The binder covers a surface of an Rrf2 family transcriptional regulator from the Terrabacteria group where helices, short strands and loops meet. Small and aliphatic residues make up part of this surface, interspersed with aspartates and arginines.

The target sequence is: MISQTAEYALRAVAYLTQHPDEPYPIAVIAEATQVSPSYLAKVMRALSQAGIVRAQRGPAGGFTLAVPPQDLTVFDVVDCVTPVPRIRSCPLGLPEHARELCPLHAQLDAAAARIEESLRKATFADLTRNSMFPERPRTADDTRPPA

The starting design, an 87-residue minibinder, is: NSEARELYLIAFKLRRAIRELMDENGIEDEEIADMTKKAFKRAVKIFNEIDNEEDEEEKEELMEELRELIKKIFKLLKKLLKKIKRR

This is the structural model for those sequences.
């Protein structure tokens, strides 16, 4: 349901949420999130182009959040790297399906809409406060150093 | 620079509002989407560069450009709202 790229983006943003106001280089974030540095560079570029993170240059440089966690949603992060699919028309582009929406495609669109609504409501500020669920979100554990 | 951050957040939220309204209303307007994307992409670049700019005249030019980008995105939002009111 969520792509690998979206998962890695969520890990990176969660890490920066829990380590505010200081830039972190790719190597530090990659180690903490268990993502290869080259793959994380692609993720961070997408997040930077979407305006979610800022890159600072120089020896004390690295990445910080560009948007405060209380204004940043899960949807913002997922959408910038792998848009959540909404099936508003036939994915095959067939004209007959544009007029008579396939019942399967209608069900998939309704399910995607429900997922999207949930992601739009979940802020990173809220996620860091609600870490008491039985199944811990991966983002809640990303502050542990890799051994 | 707190003013640049405040302006940037306005641009970020306006772009999000346009995307959300298009999604909620099932509107596929490629022109509005492309123009919003281009304007916001420039706003991101300005925000990333403005704290590194040491020349106060250049910094103020970037701030003015950021304000103009916000006005452009807001006009696109108004155009989208008119389409929603028609249907």
């Amino acid at each position: 349901m969520i792509s690998q790229t979206a998962e890695y983006a969520l890990r990176a943003v969660a890490y920066l949420t829990q380590h505010p106001d200081e830039p972190y280089p790719i190597a530090v974030i990659a180690e903490a999130t268990q993502v290869s540095p080259s793959y994380l560079a692609k993720v961070m570029r997408a997040l930077s182009q979407a305006g979610i993170v800022r890159a600072q240059r120089g020896p004390a440089g690295g990445f910080t959040l560009a948007v405060p966690p209380q204004d940043l949603t899960v949807f913002d992060v997922v959408d910038c790297v792998t848009p959540v699919p909404r099936i508003r028309s036939c994915p095959l582009g067939l004209p007959e399906h544009a007029r008579e929406l396939c019942p399967l495609h209608a069900q998939l669109d309704a399910a995607a809409a429900r997922i999207e609504e949930s992601l739009r409501k979940a802020t990173f500020a809220d996620l860091t406060r609600n870490s008491m669920f039985p199944e811990r979100p991966r983002t809640a554990d990303d502050t542990r150093p890799p051994a | 620079n707190s003013e640049a951050r405040e302006l940037y957040l306005i641009a970020f939220k306006l772009r999000r509002a346009i995307r959300e309204l298009m999604d909620e209303n099932g509107i596929e307007d490629e022109e509005i989407a492309d123009m919003t994307k281009k304007a916001f992409k420039r706003a991101v670049k300005i925000f990333n560069e403005i704290d590194n700019e040491e020349d106060e005249e250049e910094k103020e030019e970037l701030m003015e450009e950021l304000r103009e980008l916000i006005k452009k995105i807001f006009k696109l939002l108004k155009k989208l709202l008119k389409k929603i009111k028609r249907r």

All complexes described here are computed models, and the outcomes drawn from them are predictions rather than measurements. Each variant is compared with the parent sequence, the best design up to that point. Substituted residues always belong to the binder, and their contact partners to the target.

The first variant combines Glu20Gln in helix 1 with Phe47His in helix 2. Glu20 rests against target Arg120, while Phe47 lies on Arg54 and Ala66 and hydrogen-bonds to Arg54 through its backbone. The variant ranks better and becomes the parent sequence. Gln20 adds a hydrogen bond to Arg120, and His47 keeps the packing without the backbone bond. The amide's new bond may outweigh both that loss and the loss of a salt bridge from binder Asp23 to Arg120, although neither substitution is tested alone.

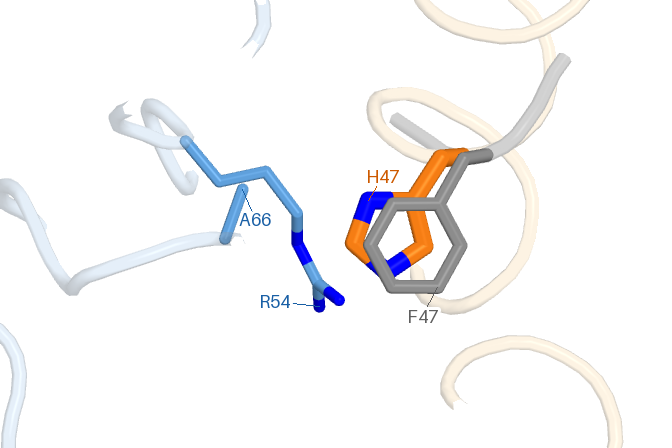
Phe47His beside target Arg54 and Ala66, with the old side chain in gray, the new one in orange and target residues in blue. These views use one predicted model apiece and draw its polar contacts as dashes; the text follows the consensus of the predictions, so the two can differ.

Asp23Ser and Ala43Ser alter an aspartate that now only grazes Arg88 and a helix 2 alanine with no stable partner. The pair is expected to enhance affinity and is carried forward. Ser23 lightly brushes Arg86, Arg88 and Glu116, and Ser43 stays out of steady contact. These contacts explain little, though removing a negative charge near Glu116 may help.

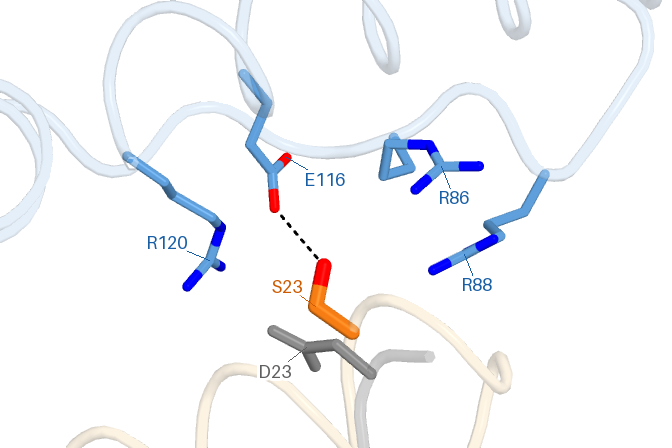
Asp23Ser with target Arg86, Arg88, Glu116 and Arg120.

Gln20Met replaces the amide bonded to Arg120, and Phe40Trp enlarges a helix 2 ring that just reaches Ala50. This variant ranks far worse. Trp40 packs against Ala50 and bonds to its backbone, but Met20 retains only packing, and binder Arg16 and His47 lose their packing on Asp76 and Ala66, respectively. The missing polar bond or displacement by the bulky indole could be responsible.

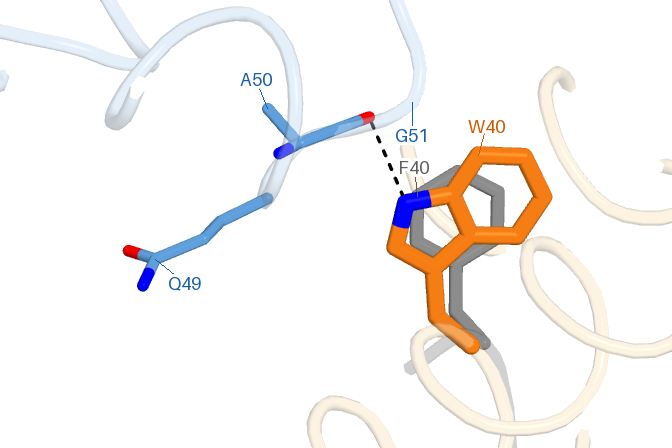
Phe40Trp with target Gln49, Ala50 and Gly51.

Arg16Lys is paired with His47Tyr. From helix 1, Arg16 bonds to the Asp71 backbone and both packs and forms a salt bridge with Asp76; His47 rests on Ala66. The combination underperforms in silico. Lys16 reproduces the arginine's contacts, but binder Phe12 loses Asp76, and Tyr47 trades Ala66 for packing and a backbone bond with Arg54. Conserving charge and aromaticity apparently does not ensure the same fit.

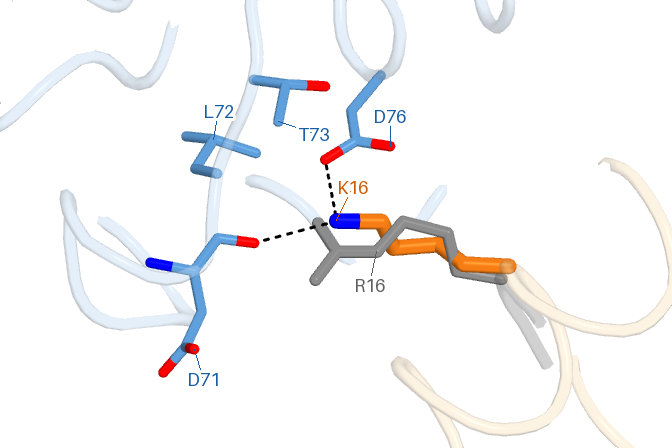
Arg16Lys with target Asp71, Leu72, Thr73 and Asp76.

Arg16Gln neutralizes that same link to Asp71 and Asp76, while Asn48Lys changes a helix 2 residue that skims target Ser48 and Arg54. Predicted affinity is greatly reduced, and the binder cannot be placed reliably. Loss of the salt bridge is a plausible cause, as is a new positive charge near Arg54.

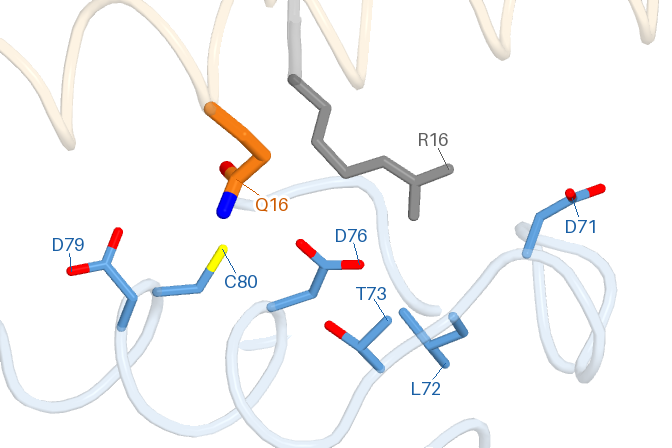
Arg16Gln with target Asp71, Thr73, Asp76 and Asp79.

Arg19Lys and Phe40Tyr modify a helix 1 salt bridge to Asp79 and the slight contact with Ala50. The ranking is essentially unchanged, so the parent sequence stays. Lys19 preserves the bridge, Tyr40 bonds to the Ala50 backbone, and binder Ser23 gains a hydrogen bond to Arg88. Either cation seems able to serve Asp79, while the added bonds bring no evident net benefit.

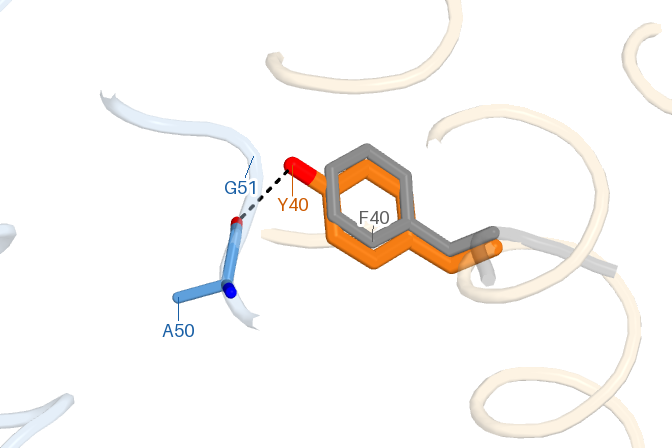
Phe40Tyr with target Ala50 and Gly51.

Tyr8Ile accompanies Arg19Glu, which reverses the charge facing Asp79. Tyr8, in helix 1, lies against Gly51 and Ala66 and hydrogen-bonds to the Gly51 backbone. The variant underperforms by a wide margin in silico. Ile8 makes no lasting contact, Glu19 sets one carboxylate near another, and binder Leu9, Arg16 and His47 each lose some packing. Both charge repulsion and release of the Gly51 loop probably contribute.

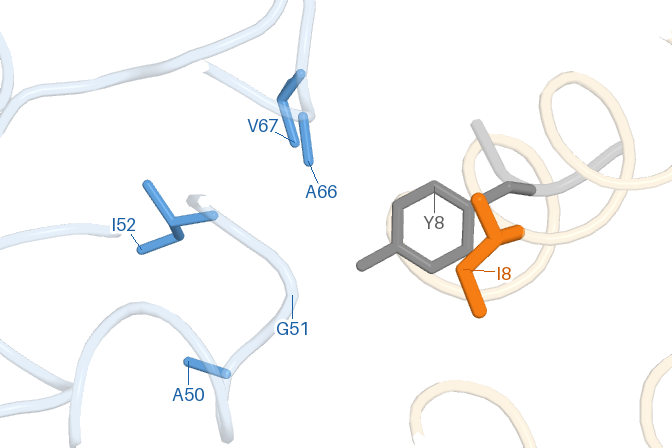
Tyr8Ile with target Gly51, Ile52, Ala66 and Val67.

Arg16Met and Arg19Glu together replace the arginines paired with Asp76 and Asp79. The result ranks far worse, and no dependable binding geometry emerges. Methionine offers length without charge and glutamate should repel aspartate, so this acidic patch is presumably left without a complement.

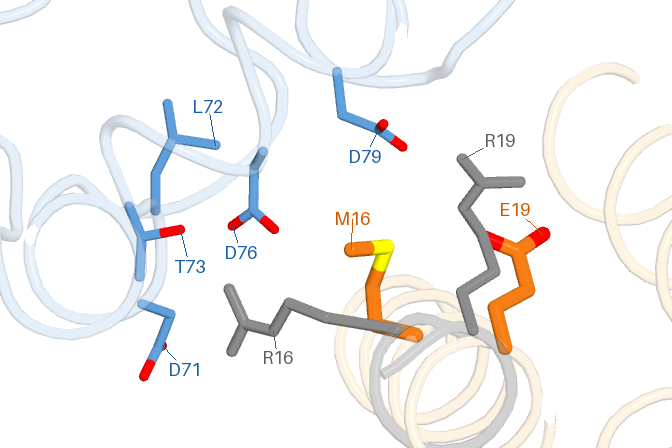
Arg16Met and Arg19Glu with target Asp71, Asp76 and Asp79.

Arg19Lys returns alongside His47Lys, changing the partners of Asp79 and Ala66. These substitutions are expected to reduce affinity. Lys19 again keeps its salt bridge, whereas Lys47 has no steady hold on the target. Since Lys19 appears tolerated alongside Tyr40, position 47 is the likelier cause: a flexible cation may be a poor replacement for a ring next to Arg54.

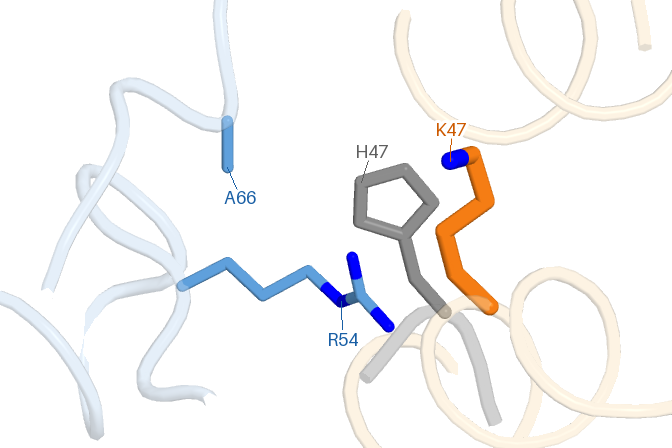
His47Lys with target Arg54 and Ala66.

Tyr8Thr, also combined with Arg19Lys opposite Asp79, shortens the side chain covering Gly51 and Ala66. The variant ranks far below the parent sequence. The salt bridge survives, but Thr8 disengages, and binder Val44 and His47 lose Gly51 and Ala66, respectively, despite gains elsewhere. Like isoleucine, the β-branched threonine probably cannot reach the loop backbone.

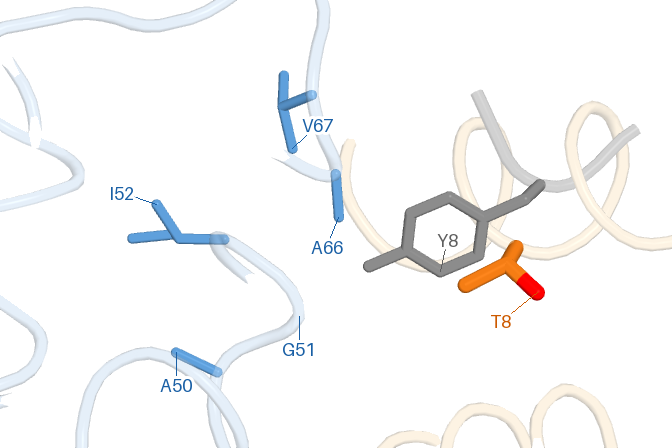
Tyr8Thr with target Gly51, Ile52, Ala66 and Val67.

Tyr8His exchanges the ring on Gly51 and Ala66, and His47Phe restores the starting residue at the other Ala66 contact. This variant outperforms the parent sequence in silico and replaces it. His8 keeps the tyrosine's packing and hydrogen bond, Phe47 holds Ala66 while adding packing and a backbone bond with Arg54, and binder Phe40 settles onto Ala50. Histidine seems to supply the flat, hydrogen-bonding side chain that suits an exposed glycine, but the gain cannot be assigned to either substitution alone.

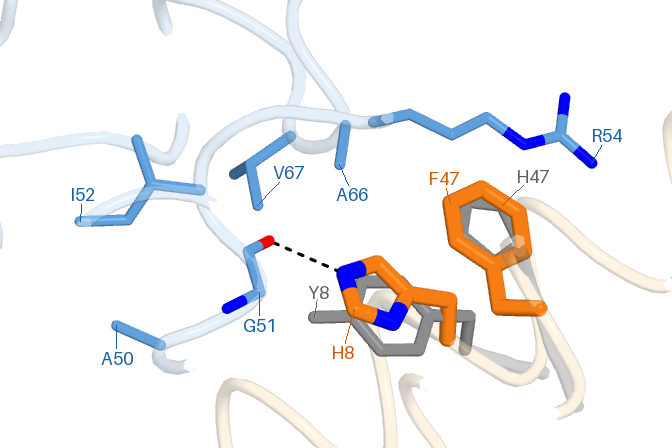
Tyr8His and His47Phe with target Ala50, Gly51, Arg54 and Ala66.

Phe12Ser and Phe40Ser exchange two rings for small polar groups. Phe12, in helix 1, contacts Gly51, Ile52, Val67, Leu72 and Asp76, and Phe40 covers Ala50. Affinity is expected to fall sharply, and the model finds no convincing placement. Emptying the largely hydrophobic site around binder Phe12 is a likely reason, though Phe40 may also matter.

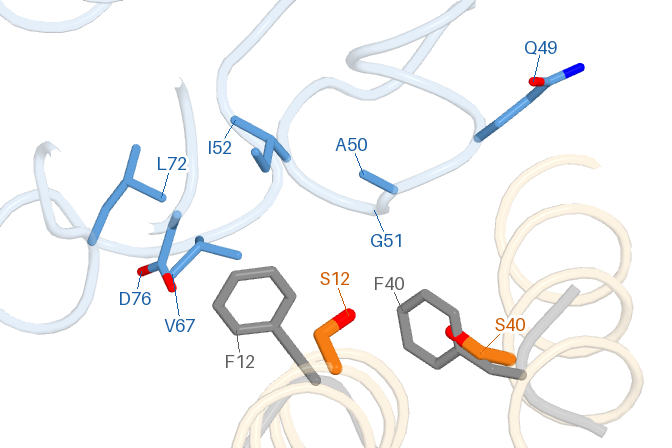
Phe12Ser and Phe40Ser, laid onto the parent's pose, with target Ala50, Ile52, Val67 and Leu72.

His8Ile and Arg16Tyr alter the residues that bond to the backbones of Gly51 and Asp71. The design ranks far worse and has no well-defined bound position. Isoleucine has no side-chain hydrogen-bond donor and tyrosine no charge for Asp76, so either could account for the decline.

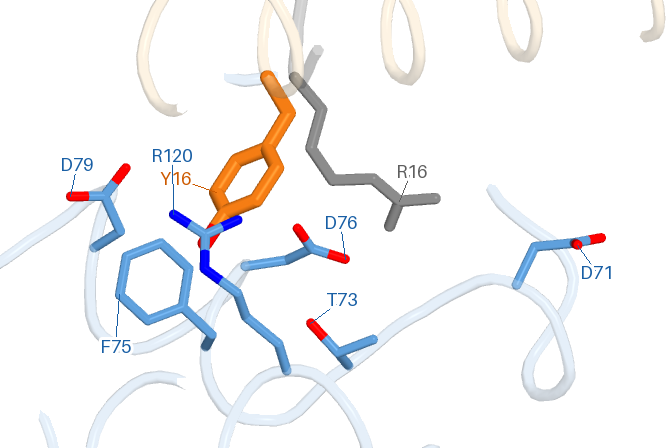
Arg16Tyr, laid onto the parent's pose, with target Asp71, Phe75, Asp76 and Asp79.

Arg16Tyr, opposite Asp71 and Asp76, is next joined by Asn48Gln, which lengthens an amide loosely touching target Ser48, Val53, Arg54 and Ala55. The variant strongly underperforms in silico. Gln48 hydrogen-bonds to the backbones of Ser48, Val53 and Ala55 and packs against Arg54, yet Tyr16 scarcely meets Asp76, and binder Arg19 sits near the like-charged Arg120. The new bonds apparently cannot compensate for losing the arginine's interactions.

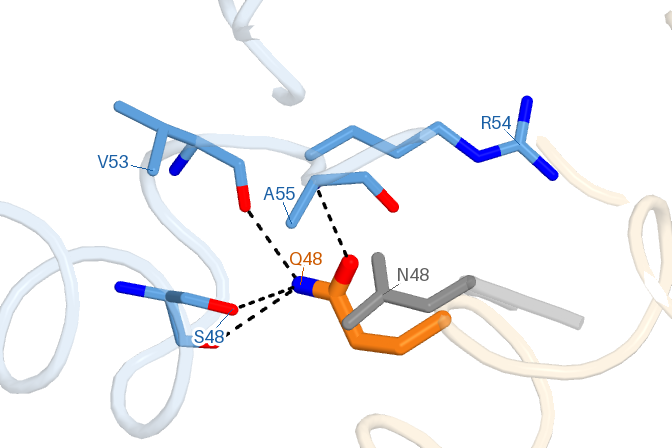
Asn48Gln with target Ser48, Val53, Arg54 and Ala55.

Phe12Ile changes the ring among Ile52, Val67 and Leu72, and Asn48Asp adds charge at the loose contact near Arg54. A large reduction in affinity is predicted, with no trustworthy model of the complex. Hydrophobicity without the ring's reach may be insufficient at position 12, although an aspartate near backbone carbonyls could also be costly.

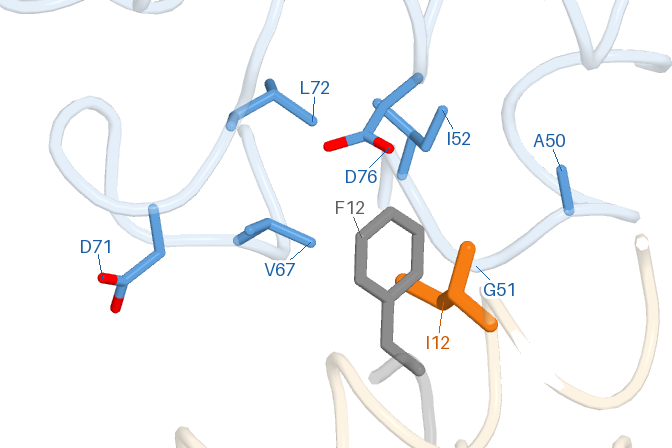
Phe12Ile with target Ile52, Val67, Leu72 and Asp76.

Leu9Phe and Lys13Tyr introduce rings into helix 1, where Leu9 touches Pro68 and Asp71 and Lys13 packs and forms a salt bridge with Asp71. The pair ranks far worse. Phe9 keeps the leucine's contacts and adds Val67, whereas Tyr13 finds no stable partner, which suggests that the lost salt bridge is the main cost.

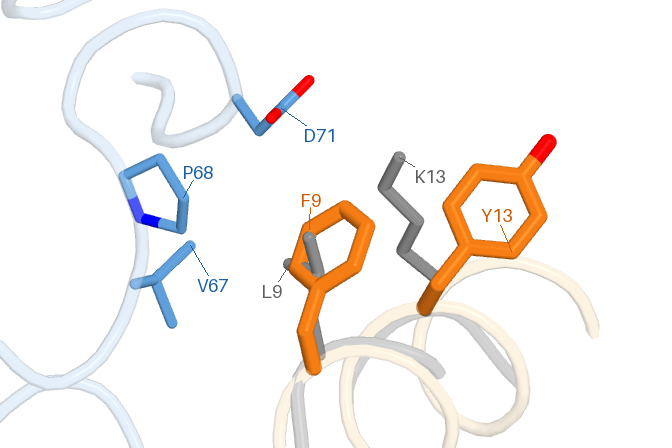
Leu9Phe and Lys13Tyr with target Val67, Pro68 and Asp71.

The best design overall is therefore the variant that introduces Tyr8His and restores Phe47. It differs from the start by Tyr8His, Glu20Gln, Asp23Ser and Ala43Ser, ranks far better than the start, and has a confidently predicted interface.

Its sequence is: NSEARELHLIAFKLRRAIRQLMSENGIEDEEIADMTKKAFKRSVKIFNEIDNEEDEEEKEELMEELRELIKKIFKLLKKLLKKIKRR

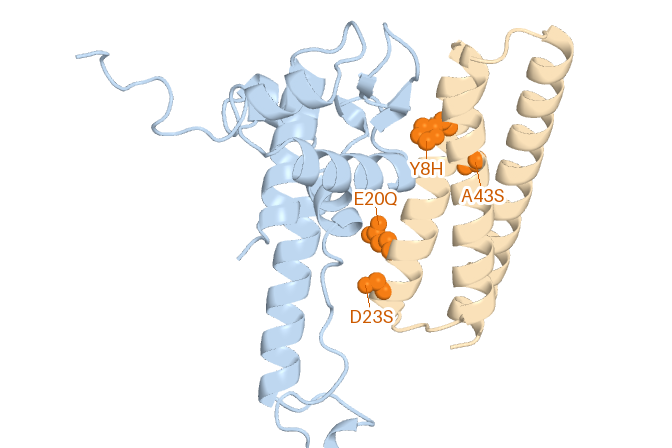
The final complex, with the target in pale blue, the binder in pale orange and side chains that differ from the start as orange spheres.

Because the substitutions come in pairs, preferences at single positions remain inferences. On the uncharged part of the site, the predictions favor rings: phenylalanine at binder position 12 against Ile52, Val67 and Leu72, histidine or tyrosine at 8 to bond with the Gly51 backbone, and phenylalanine or histidine at 47 on Ala66. Binder Leu9, Phe40 and Val44 complete the packing, and binder Asp51 pairs with target Arg54.

Opposite target Asp71, Asp76 and Asp79, the predictions favor a row of cations along helix 1: lysine at 13, arginine specifically at 16, and arginine or lysine at 19. Beyond them, the preferred designs carry neutral polar residues, Gln20 facing Arg120 and Ser23 beside Arg88. The models disfavor β-branched residues at 8, smaller side chains at 12, lysine or tyrosine at 47, and any removal or reversal of the positive charges facing the aspartates, even when new hydrogen bonds form elsewhere.